Engineer: The target is an ABM domain-containing protein from Pleosporales. Its site is a largely helical patch with adjoining loops, and the binder is an antibody Fv.

Target sequence: MTYTGPSISLHVHITIDPSNVEKFLEALKPGYEGVIAEPENTYFEVFHNPENPGEFKFVENWNGTKEWFMNVQMKKPYYEPYLAITEPMFIKERTFEIWGRMPGKEWVSVKETN

Starting design: VH: EVQLVESGGGLVQPGGSLRLSCAASGYIFSLSAIHWVRQAPGKGLEWIGGIWLIDGDTIFSPKFKGRFTISADTSKNTAYLQMNSLRAEDTAVYYCARSVHLPAFYYWGQGTLVTVSS VL: DIQMTQSPSSLSASVGDRVTITCRASSSDSDLVVHWYQQKPGKAPKLLIYSTSYLESGVPSRFSGSRSGTDFTLTISSLQPEDFATYYCQQFDSETDVVTFGQGTKVEIK

Backbone model:
Amino acid sequence: MTYTGPSISLHVHITIDPSNVEKFLEALKPGYEGVIAEPENTYFEVFHNPENPGEFKFVENWNGTKEWFMNVQMKKPYYEPYLAITEPMFIKERTFEIWGRMPGKEWVSVKETN
Amino acid sequence: EVQLVESGGGLVQPGGSLRLSCAASGYIFSLSAIHWVRQAPGKGLEWIGGIWLIDGDTIFSPKFKGRFTISADTSKNTAYLQMNSLRAEDTAVYYCARSVHLPAFYYWGQGTLVTVSS
Amino acid sequence: DIQMTQSPSSLSASVGDRVTITCRASSSDSDLVVHWYQQKPGKAPKLLIYSTSYLESGVPSRFSGSRSGTDFTLTISSLQPEDFATYYCQQFDSETDVVTFGQGTKVEIK
């Protein structure tokens, strides 16, 4: 089934104490697995900053509106253990932005790699 | 360390009004919400409602919608419970509690007693 | 709204006993989770278990939570004197945005 409705990209920026990186990734894993199992999630990648070991970025693409994401997807219960475990690790408030994805395929290029 | 401090409880006559405050401190938060939960003497816990501090969105128990309102001053990290048309059955200890996102209450204040009596 | 029926309303047990407390949900939603609180007289509630089975920081490992069907269970594997308290379950219905507590279970030490 081809999705033709609105699509968004969520960009999350996280800063934790570097000593917690292993525990952070362990806590993230079940939430990550829950997210990528959702049919509306079309992309999820975790990035790190090599210059600052406790700094992470998530880029997530979703087939839906900002309103749908905030009112439906963000209410999934699998976020709670991740949030409860990791919130004490944050050095500063996590930030995120929501962007509209350009319609169609004109401005996206994905290459198959291993 | 997260701390919640309720204030504003006391004795009030039936039909009166009272505003409770819940001041939150010691946190770095992104999806935090403050909730109000009450407990009448010898009774169980009863959820009233909650407010997300980031955008002021509220959720309410249908039982209290209309008589009670919840607001926040995000610059002070403080939530308020405005109670109107108070009745004897509103006598309770009123707690504020904090969730990290959805309602699971990781932090609780000490409670403030409201007594509605003539 | 999802209703939570908590049982028993009270129980008496000896130190060392295994104690179970159950909350039955009116919904079979596989995504439903339940949180458990302990409350001692004159004190605010304290979170023990969140999201059905996660142990809150600082809570002894004798406490555990699980789900079977619509039944959610708090278990104390070996009751200690400090576990004398009232226990509450709690859920959130994301479709109605309503929070519900169970009516509580008072645990008394014989």
């Amino acid at each position: 089934m081809t999705y033709t409705g609105p699509s968004i990209s969520l960009h999350v920026h996280i800063t934790i104490d570097p000593s917690n990186v292993e525990k952070f990734l362990e806590a993230l894993k079940p939430g990550y697995e829950g997210v990528i199992a959702e049919p509306e999630n079309t992309y999820f990648e975790v990035f790190h900053n090599p210059e600052n070991p406790g700094e992470f970025k998530f880029v997530e693409n979703w087939n839906g509106t900002k309103e749908w994401f905030m009112n439906v997807q963000m209410k999934k219960p699998y976020y709670e253990p991740y949030l409860a475990i990791t919130e004490p690790m944050f050095i500063k408030e996590r930030t995120f932005e929501i962007w509209g994805r350009m319609p169609g395929k004109e401005w996206v290029s994905v290459k198959e790699t291993n | 360390e997260v701390q919640l401090v309720e204030s504003g409880g006391g004795l009030v006559q039936p039909g009166g009004s009272l505003r409770l405050s819940c001041a939150a401190s010691g946190y770095i938060f992104s999806l935090s919400a403050i909730h109000w939960v009450r407990q009448a003497p010898g009774k169980g816990l009863e959820w009233i409602g909650g407010i997300w501090l980031i955008d002021g969105d509220t959720i309410f128990s249908p039982k209290f919608k209309g008589r009670f309102t919840i607001s926040a001053d995000t610059s002070k990290n403080t939530a308020y419970l405005q109670m109107n048309s108070l009745r004897a059955e509103d006598t309770a200890v009123y707690y504020c509690a904090r969730s990290v996102h959805l309602p699971a209450f990781y932090y609780w204040g000490q409670g403030t007693l409201v007594t509605v009596s003539s | 709204d999802i209703q939570m029926t908590q049982s028993p309303s009270s129980l008496s047990a000896s130190v060392g006993d295994r104690v179970t407390i159950t909350c039955r949900a009116s919904s079979s939603d596989s995504d439903l989770v339940v949180h458990w609180y302990q409350q001692k007289p004159g004190k605010a509630p304290k979170l023990l278990i969140y999201s059905t089975s996660y142990l809150e920081s600082g809570v002894p490992s004798r406490f555990s939570g699980s789900r079977s069907g619509t039944d959610f269970t708090l278990t104390i594997s070996s009751l200690q004197p400090e576990d004398f308290a009232t226990y509450y379950c709690q859920q959130f219905d994301s479709e109605t945005d309503v929070v519900t507590f169970g009516q509580g279970t008072k645990v008394e030490i014989k």

Analyst: Every structure and outcome here is predicted, and none is measured. Binder residues carry HC or LC for heavy or light chain, numbered sequentially along each; unlabelled residues are the target's. The reference is the best design so far.

Engineer: LC Y54, in CDR-L2, rests against target P81. What is the expected outcome of LC Y54->R?

Analyst: Binding is likely much impaired relative to the reference. The mutant cannot be placed reliably, so its contacts are unknown. An aromatic face probably suits the proline ring better than a flexible, charged chain does.

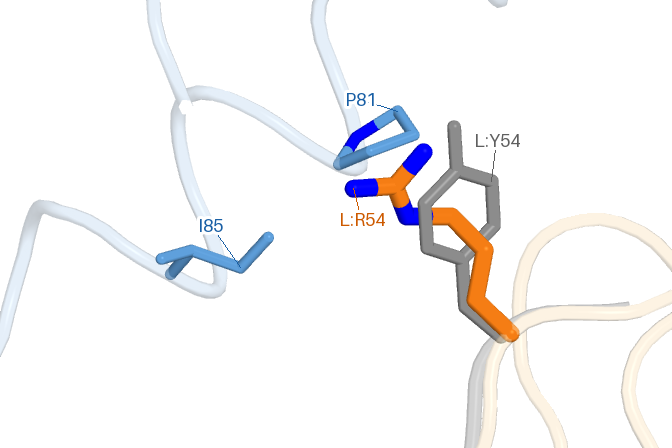
LC Y54->R overlaid on the earlier pose near target P81 and I85, with the old side chain gray, the new one orange and target residues blue. Throughout, dashed lines are the polar contacts of just the one model drawn; only those that persist from model to model count as bonds in the text.

Engineer: HC D55, in CDR-H2, has no lasting target contact. Would HC D55->F be preferred over the reference?

Analyst: Yes, it is predicted to bind better and becomes the reference. The phenylalanine has no consistent partner either, though HC L102 gains a backbone hydrogen bond to target E80. The benefit may be indirect.

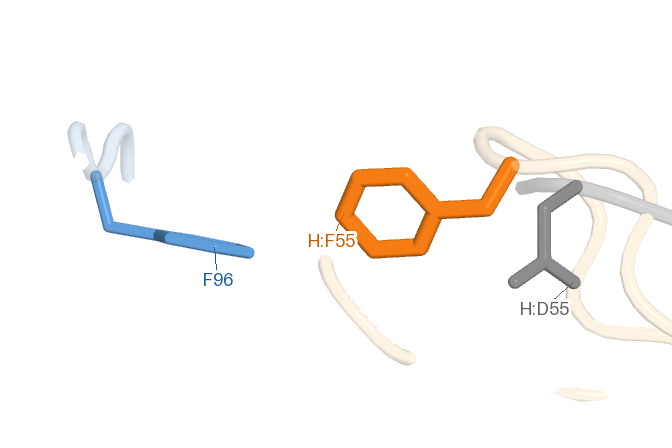
HC D55->F shown with target F96.

Engineer: Besides that bond, HC L102 in CDR-H3 lies against target K75. Where does HC L102->Q stand?

Analyst: Far behind the reference in predicted binding. Glutamine keeps the backbone bond to E80, hydrogen-bonds to the K75 backbone and touches P77. Those additions apparently cannot replace leucine's nonpolar fit against the lysine.

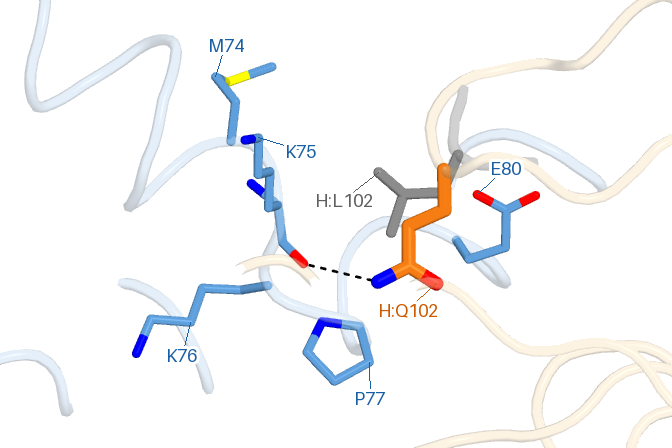
HC L102->Q among target K75, P77 and E80.

Engineer: LC S94, in CDR-L3, also touches target K75. Does LC S94->Y bind less well than the reference?

Analyst: Yes, less well, as modelled. Tyrosine still meets K75, and HC V100 picks up contact with A84. The contacts leave the decline unexplained.

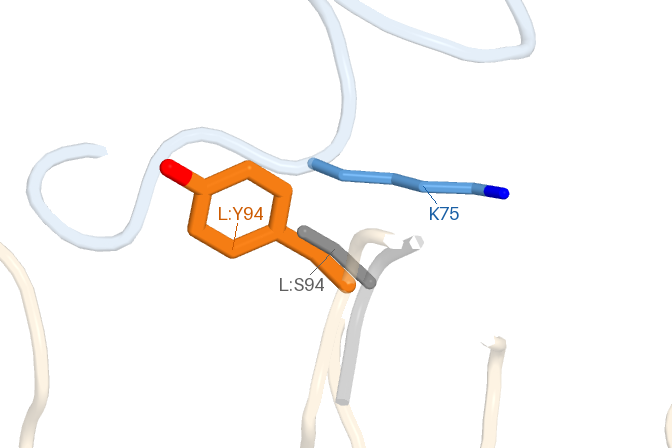
LC S94->Y beside target K75.

Engineer: HC L31 in CDR-H1 leans on target R94, while HC Y106 in CDR-H3 touches E80 and A84 and hydrogen-bonds to E80. What is expected of HC L31->W with HC Y106->M?

Analyst: Binding is likely much impaired. Tryptophan spans M74, R94 and F96, HC Y27 reaches K92 and the E93 backbone, and HC F29 meets E93. Methionine, however, retains only A84. Losing tyrosine's bond to E80 may outweigh the gains, but neither mutation is tested alone.

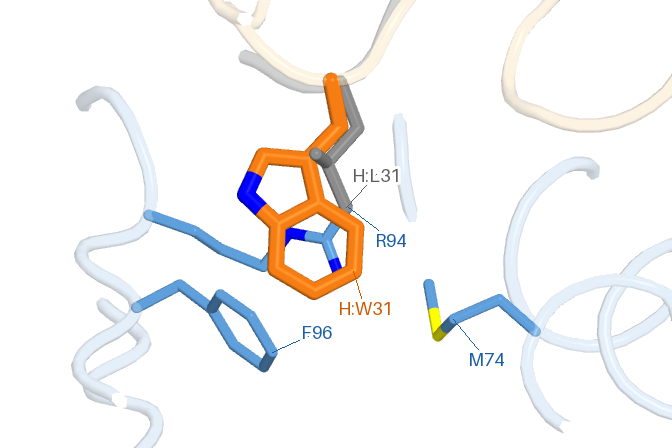
HC L31->W with target M74, R94 and F96.

Engineer: Back to HC L102, with its K75 contact and backbone bond to E80. Would HC L102->T be preferred?

Analyst: No, the reference is predicted to bind far better. Threonine keeps both interactions and adds a hydrogen bond to E80. As with glutamine, extra polar bonding seems a poor exchange for leucine's shape and hydrophobic surface.

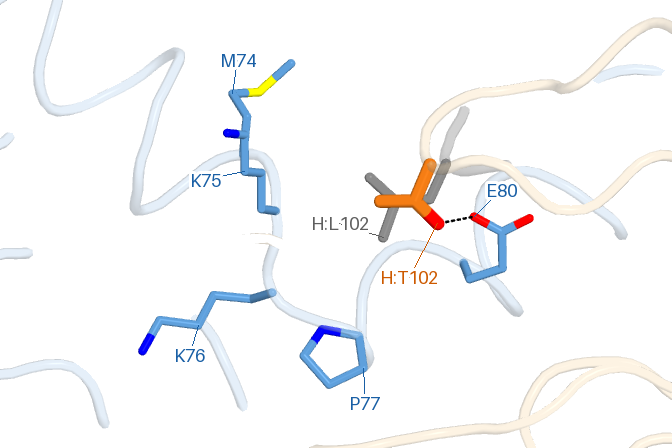
HC L102->T among target K75, P77 and E80.

Engineer: LC S51, in CDR-L2, only grazes target E80 and P81. Where does LC S51->V stand?

Analyst: Level with the reference in the predictions, so serine stays. Valine sits more closely against both residues, but that packing seems to add little.

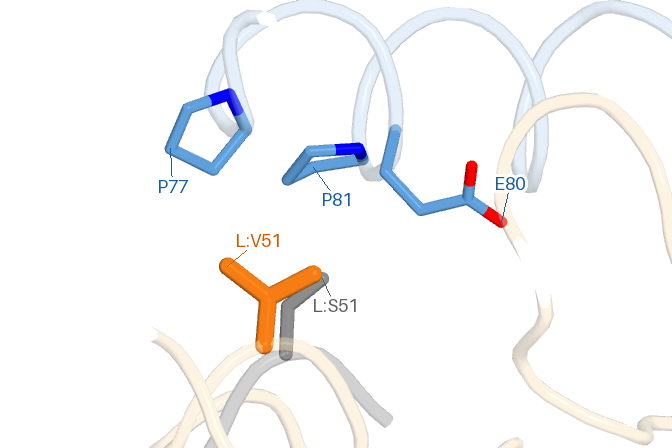
LC S51->V near target P77, E80 and P81.

Engineer: HC F29 in CDR-H1 has no stable contact in the current reference, and LC D97 in CDR-L3 forms a salt bridge with target K75. Does HC F29->L with LC D97->V bind less well?

Analyst: Yes, far less well by prediction, with no dependable binding arrangement. Valine cannot pair with lysine's charge, which is a plausible cause, although the HC mutation could also disturb its own loop.

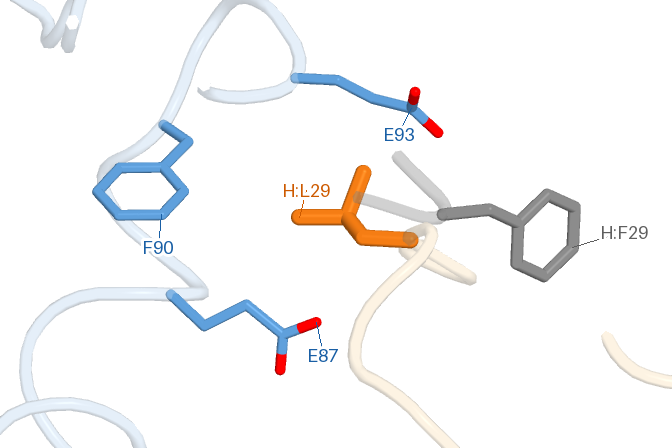
HC F29->L with target E87, F90 and E93.

Engineer: In CDR-H1, HC I28 lies along target I91, K92 and E93, and HC L31 touches R94. HC I54 in CDR-H2 has no regular partner. What is expected of HC I28->R, HC L31->Q and HC I54->F together?

Analyst: Binding is likely improved, and all three enter the reference. Arginine keeps the old packing and hydrogen-bonds to the F90 and I91 backbone. Glutamine touches E93 and bonds to the R94 backbone. Phenylalanine reaches R94 and F96, and HC W52 now meets K75. Polar side chains plausibly suit the loop's available backbone while the ring covers neighbouring surface, but no single mutation can take the credit.

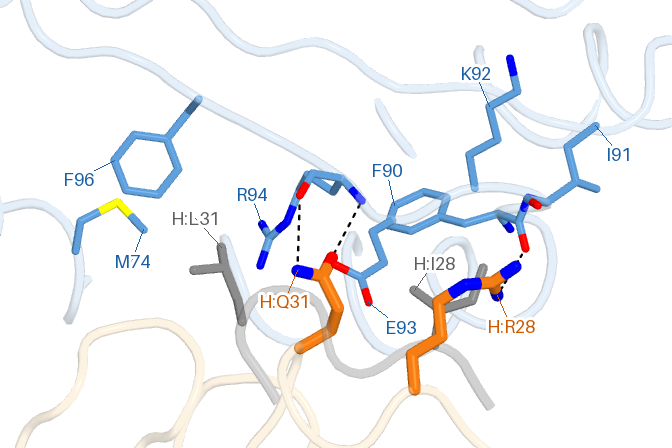
HC I28->R and HC L31->Q along target F90, I91, K92, E93 and R94.

Engineer: LC S51 now contacts target P81, while LC S94 touches K75 and LC D97 pairs with its charge. Would LC S51->R, LC S94->D and LC D97->V together be preferred?

Analyst: No, the reference is expected to bind far better, and the mutant's placement is uncertain. The new aspartate apparently does not rescue a design lacking the original salt bridge, though arginine might also crowd the helix.

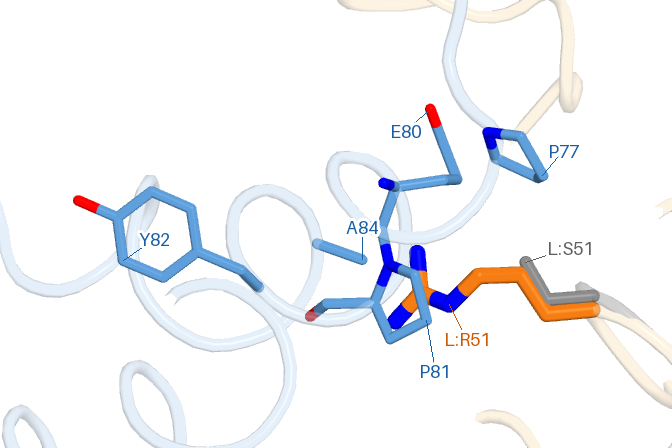
LC S51->R overlaid on the earlier pose near target E80, P81 and A84.

Engineer: HC F55 now nestles against target M70, M74 and F96, and LC S51 against P81. Where does HC F55->Y with LC S51->V stand?

Analyst: Level in predicted binding, so neither is kept. Tyrosine holds M70 and M74 but not F96, and valine adds E80. Elsewhere LC D31 gains a salt bridge to K76, while HC R28 loses its F90 bond and HC W52 leaves K75. The gains and losses may cancel.

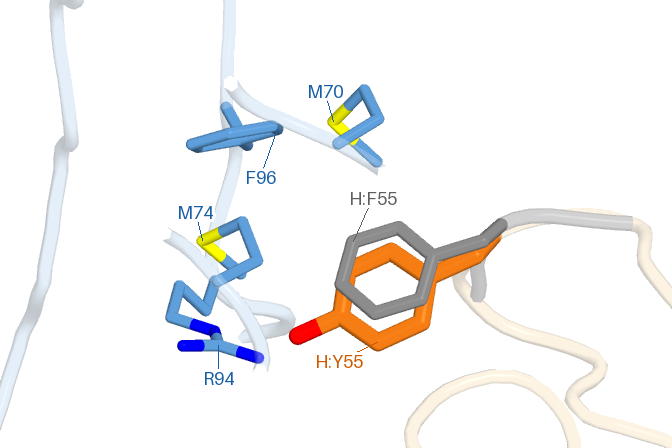
HC F55->Y with target M70, M74 and F96.

Engineer: HC R98 in CDR-H3 forms a salt bridge with target E87, as LC D97 does with K75. Does HC R98->Y with LC D97->G bind less well?

Analyst: Yes, far less well, as computed. Tyrosine merely brushes E87, and glycine holds nothing. HC R28 slips off K92 and E93, and HC W52 off K75, although LC D31 pairs with K76. Removing the original charge pairs probably explains the drop, but their shares cannot be separated.

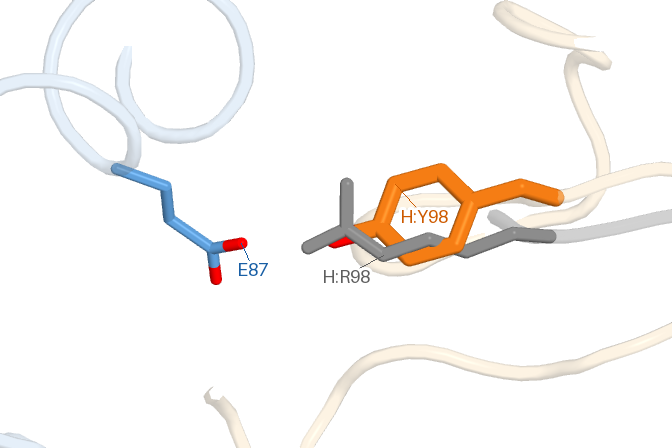
HC R98->Y beside target E87.

Engineer: Framework residue LC Y50 covers target P81 and A84. What is expected of LC Y50->K together with LC D97->A, at the K75 salt bridge?

Analyst: Binding is likely much impaired, and no trustworthy complex emerges. Lysine probably suits that nonpolar helix surface poorly, and alanine offers K75 no charge. Either mutation could be responsible.

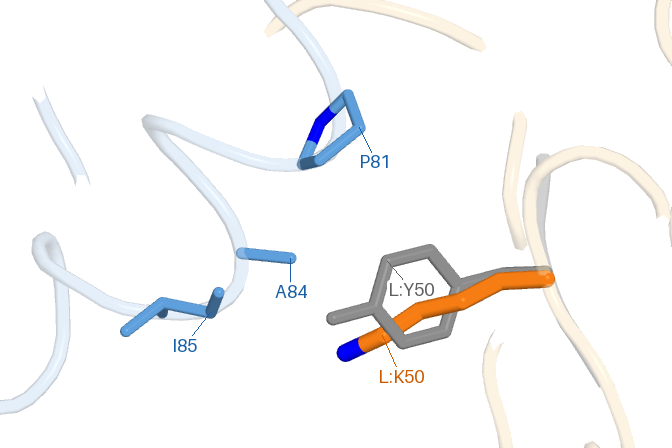
LC Y50->K overlaid on the earlier pose near target P81, A84 and I85.

Engineer: HC L102 still rests on target K75 and makes its backbone bond to E80. Would HC L102->F be preferred?

Analyst: No, the reference is predicted to bind far better. Phenylalanine keeps those interactions and also presses against E80, but HC W52 loses K75 and HC F54 loses R94. The ring may displace its neighbours. Taken with glutamine and threonine, this suggests that leucine's size and shape matter as well as its hydrophobicity.

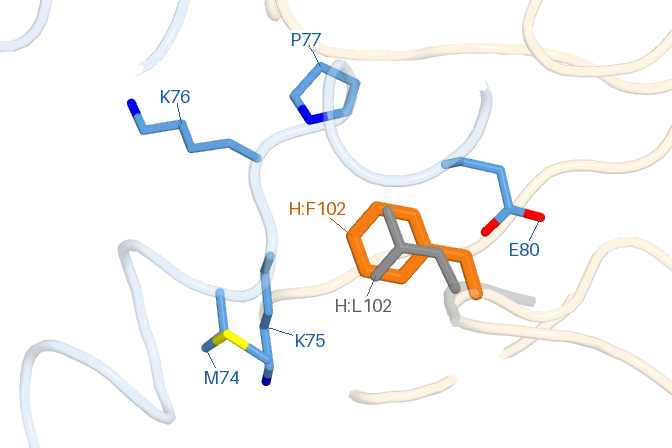
HC L102->F among target K75, P77 and E80.

Engineer: HC A33 in CDR-H1 makes no persistent target contact, and HC W52 in CDR-H2 touches K75. Where does HC A33->G with HC W52->L stand?

Analyst: Ahead in predicted binding, so this mutant becomes the reference. Neither new residue steadily touches the target, but HC F54 gains M70 and M74, and HC F55 gains K75. Together, the smaller residues may give those rings room to settle.

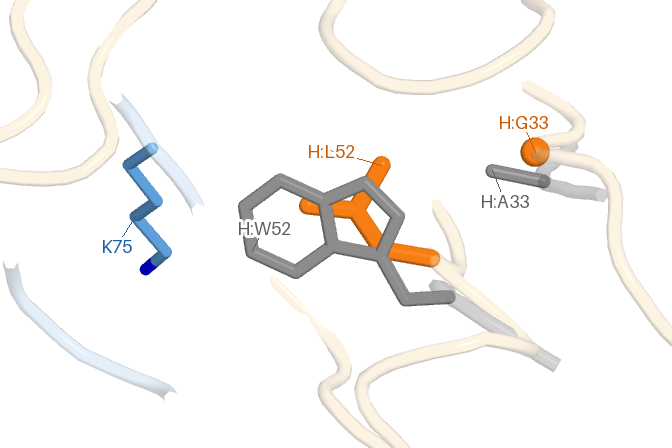
HC W52->L and HC A33->G with target K75.

Engineer: HC S30, in CDR-H1, hydrogen-bonds to target E93. Does HC S30->T bind less well?

Analyst: No, it is predicted to bind about as well, and serine stays. Threonine makes the same bond, so its extra methyl group seems to matter little.

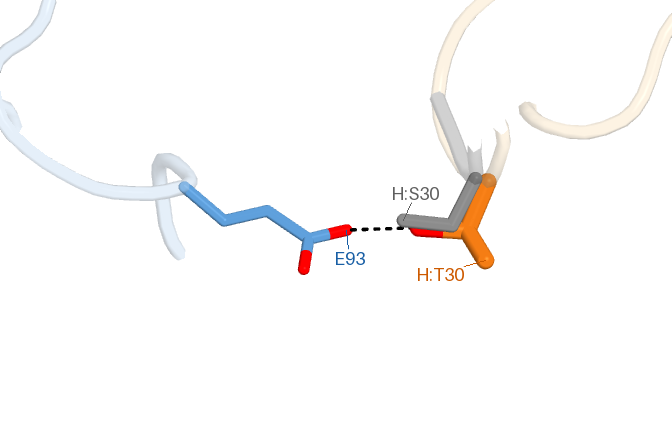
HC S30->T beside target E93.

Engineer: Which design is best overall?

Analyst: The one carrying HC I28->R, HC L31->Q, HC A33->G, HC W52->L, HC I54->F and HC D55->F, with LC unchanged. It is predicted to bind far better than the start, and its interface is modelled with confidence.

Final design: VH: EVQLVESGGGLVQPGGSLRLSCAASGYRFSQSGIHWVRQAPGKGLEWIGGILLFFGDTIFSPKFKGRFTISADTSKNTAYLQMNSLRAEDTAVYYCARSVHLPAFYYWGQGTLVTVSS VL: DIQMTQSPSSLSASVGDRVTITCRASSSDSDLVVHWYQQKPGKAPKLLIYSTSYLESGVPSRFSGSRSGTDFTLTISSLQPEDFATYYCQQFDSETDVVTFGQGTKVEIK

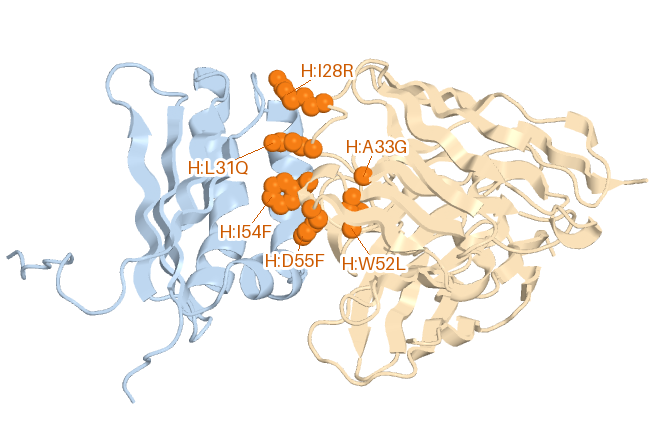
The whole final complex, with the target pale blue, the binder pale orange and side chains that differ from the start as orange spheres.

Engineer: What does this target want from a binder?

Analyst: The predictions favor leucine at HC 102 against target K75, and complementary charges: HC R98 for E87, and LC D97 for K75, which HC D57 also pairs with in the final model. Along the helix they favor tyrosines, with LC Y50 and LC Y54 on P81 and HC Y106 bonding to E80. HC V100 and HC H101 cover L83, but are never varied.

They also favor phenylalanines at HC 54 and HC 55 over the M70, M74 and F96 patch, with smaller residues at HC 33 and HC 52. The target loop from F90 to R94 appears to suit hydrogen-bonding side chains: HC R28, HC Q31 and a hydroxyl at HC 30.

They disfavor polar or bulkier replacements for HC L102, arginine at LC 54 and tyrosine at LC 94. Every mutant giving up LC D97, HC R98, LC Y50 or HC Y106 is also predicted to bind far worse, though always alongside other mutations. Added contacts alone are a poor guide here, so the predictions favor preserving this core while extending CDR-H1 and CDR-H2 onto the surface beside it.